Shaping an antibody against L-rhamnose mutarotase

The target is L-rhamnose mutarotase from Bacteroidota, possibly a single domain of the protein. The site combines strands, including the N-terminal one, with neighbouring loops rich in acidic residues. The binder is an antibody Fv.

Target sequence: MKRFCLTLDLKNDPELIKTYEHYHSRQAIWPEVIEGIKACGIYSMDIYRADTRLAMILEAQDDFELDAGFAKMSELPRQKEWAALMNRFQQKPPFAKPGEHWVPMQQIFELYGE

Starting design: VH: QVQLVQSGAEVKKPGSSVKVSCKASGGNFRRSSISWVRQAPGQGLEWMGWILVKHGITNYAQKFQGRVIITADESSNTAYMELNSLKSEDTAVYYCAKGMTLRGKYVVTTSTGILDIWGQGTMVTVSS VL: DIVLTQTPLSLPVSLGDQASISCRSSQSLVASNGDNLLHWYLQKPGQSPKLLIYKASNRASGVPDRFSGSGSGTDFTLKISRVEAEDLGVYFCSQYLYGKPLTFGAGTKLELK

The predicted pose of the binder on its target:
Amino acid sequence: MKRFCLTLDLKNDPELIKTYEHYHSRQAIWPEVIEGIKACGIYSMDIYRADTRLAMILEAQDDFELDAGFAKMSELPRQKEWAALMNRFQQKPPFAKPGEHWVPMQQIFELYGE
Amino acid sequence: QVQLVQSGAEVKKPGSSVKVSCKASGGNFRRSSISWVRQAPGQGLEWMGWILVKHGITNYAQKFQGRVIITADESSNTAYMELNSLKSEDTAVYYCAKGMTLRGKYVVTTSTGILDIWGQGTMVTVSS
Amino acid sequence: DIVLTQTPLSLPVSLGDQASISCRSSQSLVASNGDNLLHWYLQKPGQSPKLLIYKASNRASGVPDRFSGSGSGTDFTLKISRVEAEDLGVYFCSQYLYGKPLTFGAGTKLELK
């Protein structure tokens, strides 16, 4: 199992933020988004917000790779439409490199290190 | 300094079941993978299956599908392997083993296939 | 299932000898990220297996540098530069290409002449 932490920003508009959270509610999330995540071997995906900053904890099967996995997901039903919709709300963090959207984060502490 | 301590040896009759426990100390049990591997007397190693503790996801070797149940209890830091419908050829030492944690710059991997910490083994003897 | 064939099955040595153990896979063990998913374990008499080498060439923590692994694809080798008494036992190679059953080689017994 692989664990990633990723970050992204939202545009600083209270109505856009409210709408973004609505689309991630159980009643508004597209079934194709859920199916696409599972089809790529992702076991869990949790997204947290503080103001305009998002954090995602993603856990996936042993052979999952971020770039290849998200590229595979983008080819599944309705994923391009979802990405276009999400682009209305999301923005790259100021430290994102060219071509990055969700930026991977380094783990700097673990209570029970091995 | 992760340690895996297994339950004691068992003698069983054909057709019965056995449940071996594997208690973890140290490390992060919730984020662990636990595999079960057996070794018949004088024989090699045979993988039975694994569990991802946090998610409860299991994967069983086809030979044991339908006879093996692997579980984990986070409150006691203990994994279990139950083998049903025992036969004499199930006589073996049963090991639990923890998957290795690999820390990349942007990914932490709990391997299901690299077994870095092993329990002491549990002898299960199946005889009439 | 992926079959791992170890040679030799028995390797008599004198202390201080160099030892070499082969593991051949029925198919390539290269993962999509380029890693060779072949691992080596030592089981000393009366003990549990112990991880020695992972991903073909990486020594596990606490493993002496006289142990080295090499190879790629289907052909892999474990070498011991100078055999010590604590190195005696059975060596197993293992693979876990994701999506396939985890398998072990039959073992190579390293023993005194």

Binder residues are marked HC for heavy chain or LC for light chain and are numbered sequentially along each. Unmarked residues are the target's. Nothing here is measured: the structures are predicted, and every effect comes from comparing their computed interface scores.

At the outset, HC CDR-H3 runs along target M1 to R3, CDR-H2 meets Y43 and E59, and LC Y98 lies against Q61 to D63. Each round modifies the incumbent, the best design so far.

What happens with HC L52F+H55I+T112L? The combination is predicted to be deleterious. In CDR-H2, HC F52 keeps M1 but loses Y43, while HC I55 still touches Y43 but cannot hydrogen-bond to E59 as histidine does. In CDR-H3, HC L112 gives up threonine's hydrogen bonding to D62. Leaving carboxylates without these partners is a plausible cost, though no single substitution can be blamed.

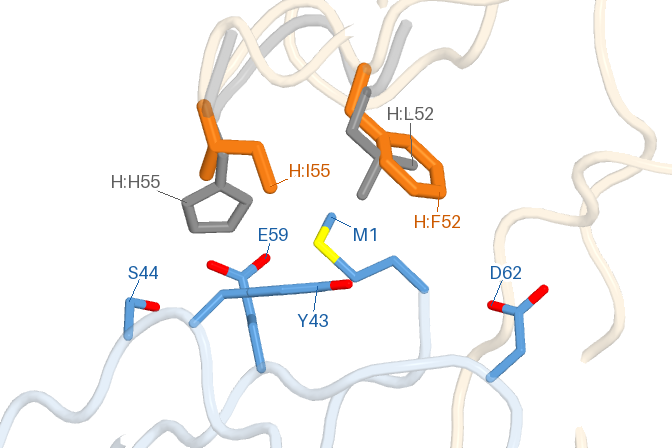
HC H55I and L52F near M1, Y43 and E59, with old side chains gray, new ones orange and target residues blue. Each close-up shows one of several predicted models, with close polar atoms joined by dashes; the text goes by what most predictions agree on, which may be fewer bonds.

How does CDR-H3 take HC R103Y+Y106N+T109G? The change is predicted to be neutral, so the incumbent stays. HC Y103 replaces a salt bridge to E110 with packing and hydrogen bonding, and also bonds to the E114 backbone. HC N106 keeps P104 but loses M105 and Q106, and HC G109 only grazes K2. Gains and losses may cancel.

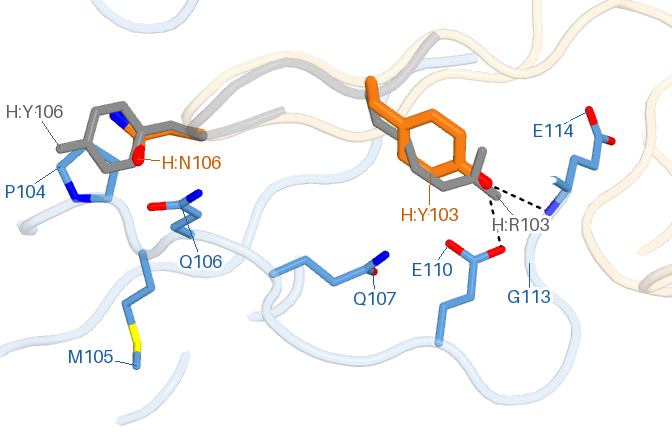
HC Y106N and R103Y beside P104, M105, Q106, E110 and E114.

What about HC H55A alone? It scores below the incumbent. Alanine reaches neither Y43 nor E59, and neighbouring HC L52 and HC K54 lose packing against those same residues. This isolated substitution suggests that the position needs a side chain long enough to engage the patch.

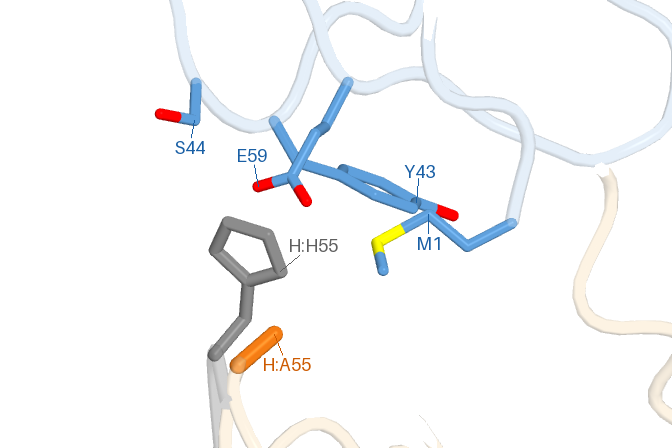
HC H55A facing M1, Y43, S44 and E59.

And LC Y98P, in CDR-L3? The score is about the same. Tyrosine hydrogen-bonds to Y43 and covers Q61 to D63, whereas proline touches only D63. The contacts do not explain why so much can go at no evident cost.

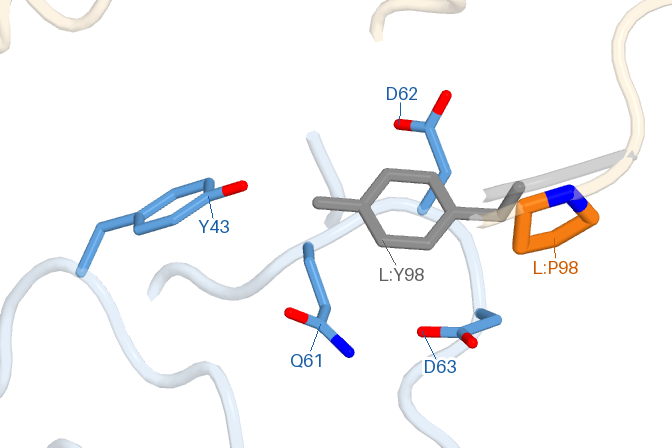
LC Y98P near Y43, Q61, D62 and D63.

What does HC I57T do in CDR-H2? It too is predicted to be neutral. Threonine, branched like isoleucine but smaller and polar, still rests against Y43, which apparently suffices. The starting design remains the incumbent.

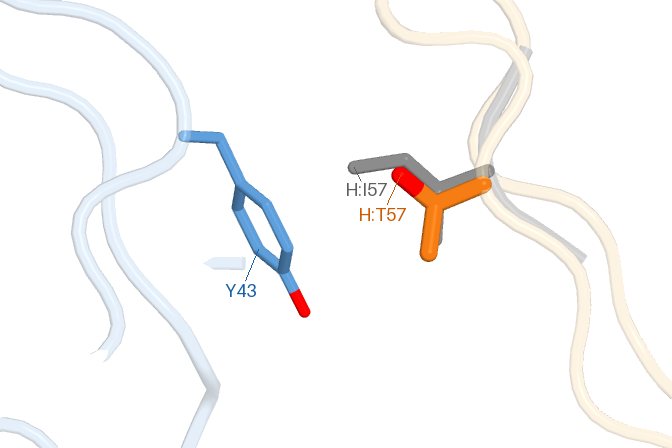
HC I57T next to Y43.

Where does HC H55Y+T109E land? It is a better predicted binder and becomes the incumbent. HC Y55 preserves histidine's contacts with Y43 and E59, extends to M1 and S44, and hydrogen-bonds to S44. HC E109 still lies against K2 but brings a negative charge near D62. Elsewhere, LC N33 gains packing and a hydrogen bond with E65. The larger ring with its hydroxyl looks the likelier contributor, although this round does not separate the pair.

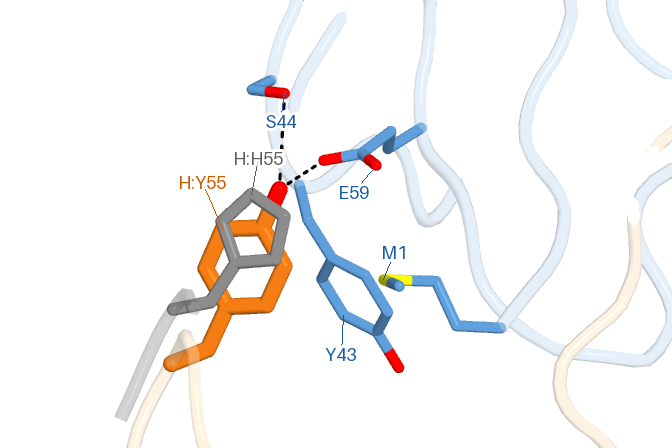
HC H55Y among M1, Y43, S44 and E59.

What comes of HC L52F+Y106E + LC S32R? A predicted loss. HC F52 again loses Y43, and HC E106 retains only P104 from tyrosine's patch. In CDR-L1, LC R32 turns a glancing contact into a salt bridge with D63, but HC Y55 loses its bond to S44 and HC T112 loses some hold on D62. A new salt bridge does not guarantee a better interface.

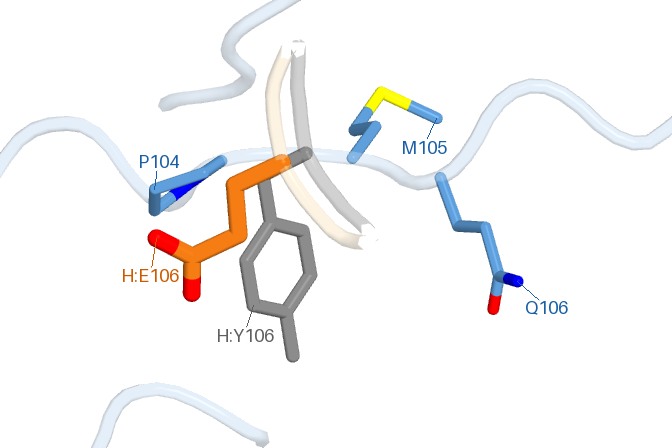
HC Y106E beside P104, M105 and Q106.

How does HC R103S+T112L + LC Y98W compare? It is inferior by the score. LC W98 covers Q61 to D63 much as tyrosine does. HC S103 reduces the E110 salt bridge to a hydrogen bond, HC L112 touches D62 without bonding to it, and LC N33 lets go of E65. Weaker pairing with these acids may account for the result.

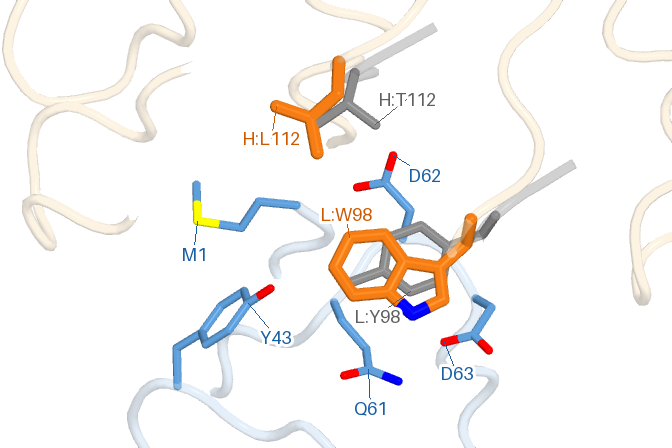
LC Y98W and HC T112L near Y43, Q61, D62 and D63.

What follows from HC Y55P+K105F + LC N33D? The design scores far below the incumbent, and the model cannot place it reliably on the target, so there are no new contacts to read. Proline removes the ring serving Y43 and E59 and constrains the backbone, while aspartate could repel E65, the partner of LC N33. HC K105, in CDR-H3, only skims M105 to Q107 beforehand. Any explanation remains conjecture.

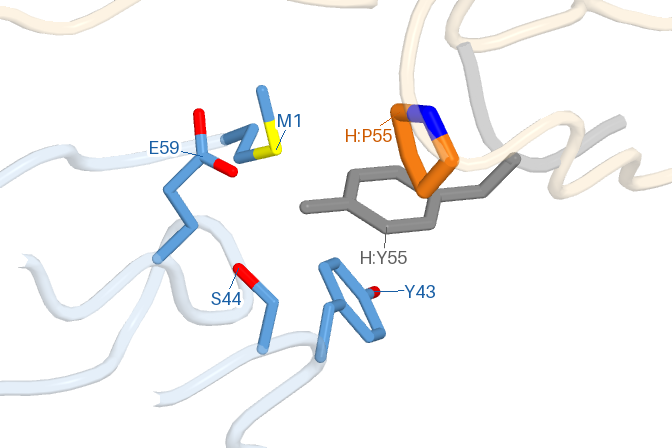
HC Y55P with M1, Y43, S44 and E59.

What is the effect of HC E109F? It is predicted to be beneficial and is carried forward. Glutamate touches K2 but sits near the like-charged D62, whereas phenylalanine lies against both. This substitution stands alone, so the credit is its own, probably through relieving repulsion and covering more surface. Charged side chains have carbon atoms that a ring can rest on.

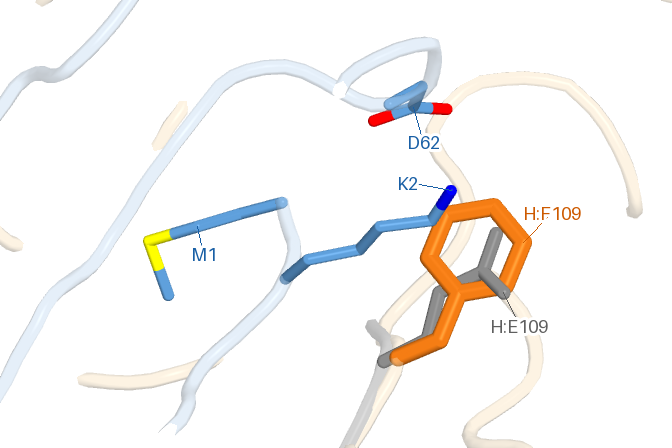
HC E109F beside M1, K2 and D62.

How does HC L52I+F109T+T112I fare? It is a poorer predicted binder. HC I52 keeps leucine's contact with Y43, but HC T109 reaches K2 without D62. HC I112 preserves packing and the backbone hydrogen bond to D62, yet lacks the hydroxyl that threonine offers it. Both losses point toward D62, although neither is isolated.

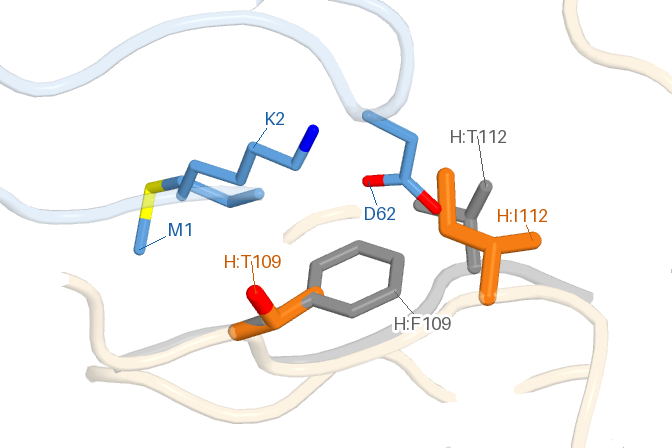
HC F109T and T112I near M1, K2 and D62.

What about HC N28L+K105R? The pair scores level with the incumbent and is not kept. In CDR-H1, HC L28 settles against Y112, which asparagine only brushes, while framework residue HC V2 loses E114. HC R105 stays as peripheral as lysine. This looks like an even exchange at the rim.

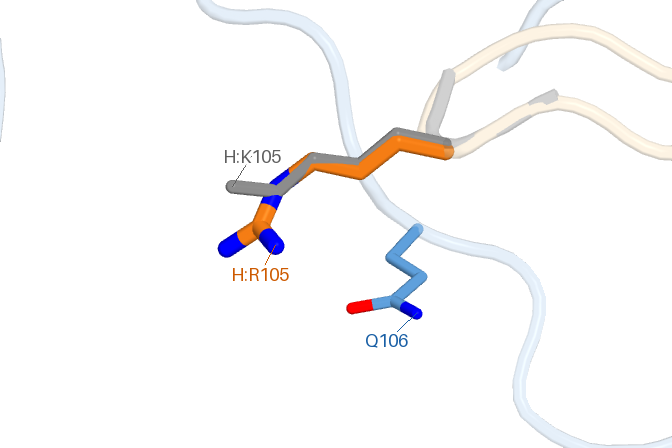
HC K105R near Q106.

What results from HC Y106M + LC S32R? The pair is predicted to be deleterious. HC M106 keeps P104 but loses M105, and LC R32 again forms a salt bridge with D63. It is tempting to blame the missing ring, but HC Y106N also loses M105 in a neutral round. LC S32R appears only in losing combinations, so it is also suspect, for reasons its contacts do not reveal.

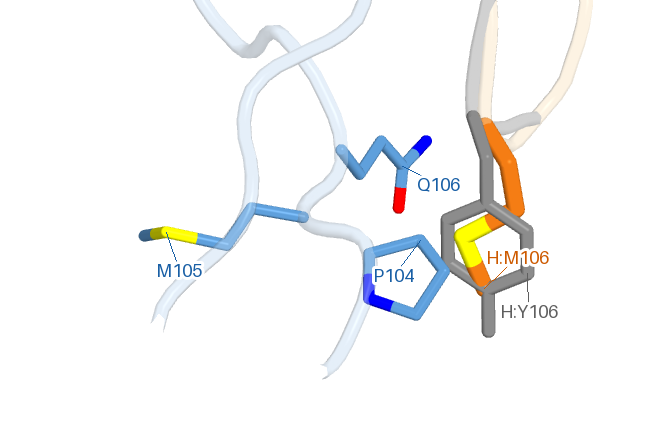
HC Y106M beside P104, M105 and Q106.

What does HC T101I+L115F+D116G do in CDR-H3? It is superior by the score, and all three substitutions pass into the incumbent. HC I101 exchanges a hydrogen bond to E114 for packing, and HC G116 removes a negative charge near that same glutamate. HC F115, like leucine, makes no lasting target contact. Meanwhile HC N28 gains packing with Y112 and a backbone hydrogen bond to E114. Relief of repulsion is plausible, but the credit belongs to the group.

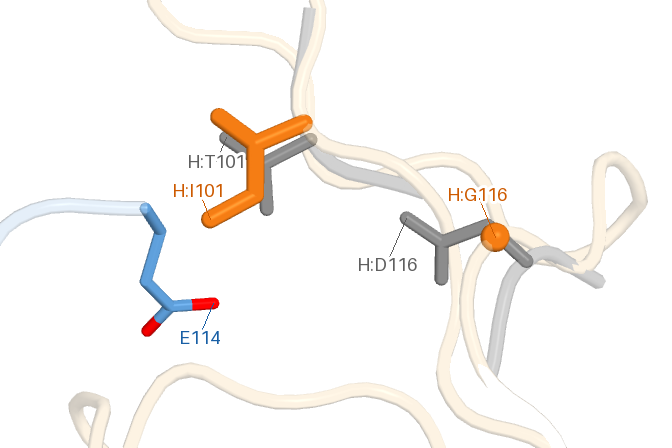
HC T101I and D116G around E114.

How does HC G27K perform in CDR-H1? The predicted effect is neutral. Lysine reaches Y112, which glycine hardly meets, and HC N28 swaps its bond to E114 for one to the Y112 backbone. Extra contact here seems to buy little, and glycine stays.

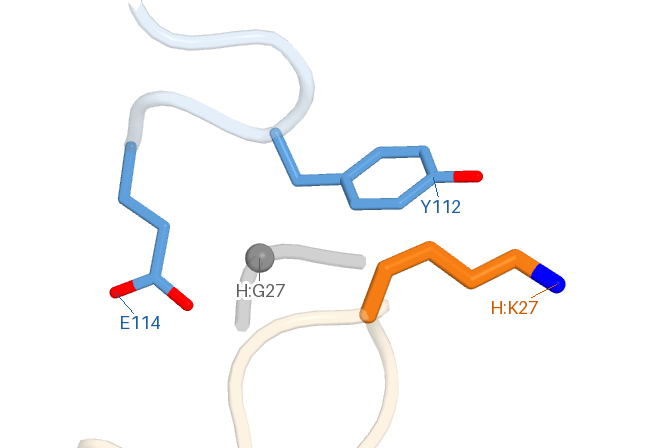
HC G27K near Y112 and E114.

And HC R31E+K105N? The score is essentially unchanged, so the incumbent stands. In CDR-H1, HC E31 converts a like-charge encounter with R3 into a salt bridge, but now sits near the negative E59. HC N105 remains marginal. One repulsion has apparently been traded for another.

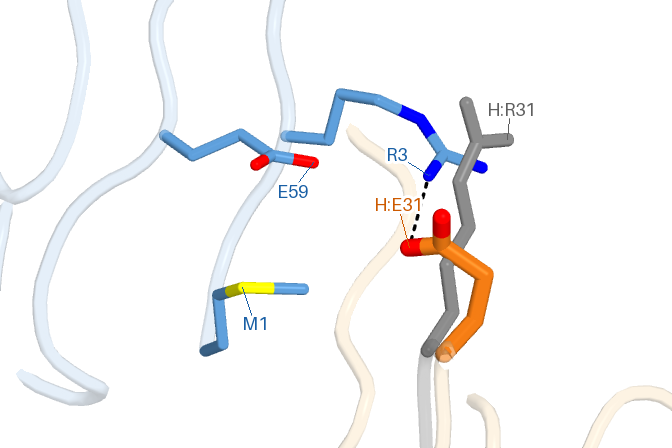
HC R31E near M1, R3 and E59.

The best design overall carries HC H55Y+T101I+T109F+L115F+D116G with the light chain unchanged. It scores far above the start, and its interface is confidently predicted.

Final design: VH: QVQLVQSGAEVKKPGSSVKVSCKASGGNFRRSSISWVRQAPGQGLEWMGWILVKYGITNYAQKFQGRVIITADESSNTAYMELNSLKSEDTAVYYCAKGMILRGKYVVFTSTGIFGIWGQGTMVTVSS VL: DIVLTQTPLSLPVSLGDQASISCRSSQSLVASNGDNLLHWYLQKPGQSPKLLIYKASNRASGVPDRFSGSGSGTDFTLKISRVEAEDLGVYFCSQYLYGKPLTFGAGTKLELK

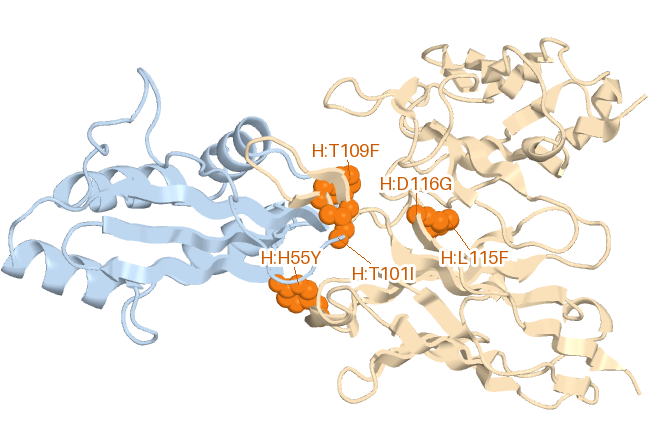
The final complex, with the target pale blue, the binder pale orange and side chains that differ from the start as orange spheres.

What, then, does this target want? The predictions favor a large, hydrogen-bonding aromatic at HC 55 for Y43 and E59, and an uncharged ring at HC 109 spanning K2 and D62. Near E114 they favor HC I101, F115 and G116 as a set. They support keeping HC L52 against Y43 and the hydroxyl of HC T112 at D62, though these are replaced only in combinations.

The modelled interface also rests on backbone pairing of HC V108 with R3 and HC T110 with M1, and on salt bridges from HC K54, K98 and R103 to E59, E114 and E110 respectively. None of these is tested alone. HC 27, HC 57 and LC 98 each tolerate the single substitution tried.

The predictions argue against alanine at HC 55, and more tentatively against proline there, arginine at LC 32, and acidic side chains close to D62, E65 or E114. On this surface, a charge is best judged by all its neighbours as well as its nearest partner.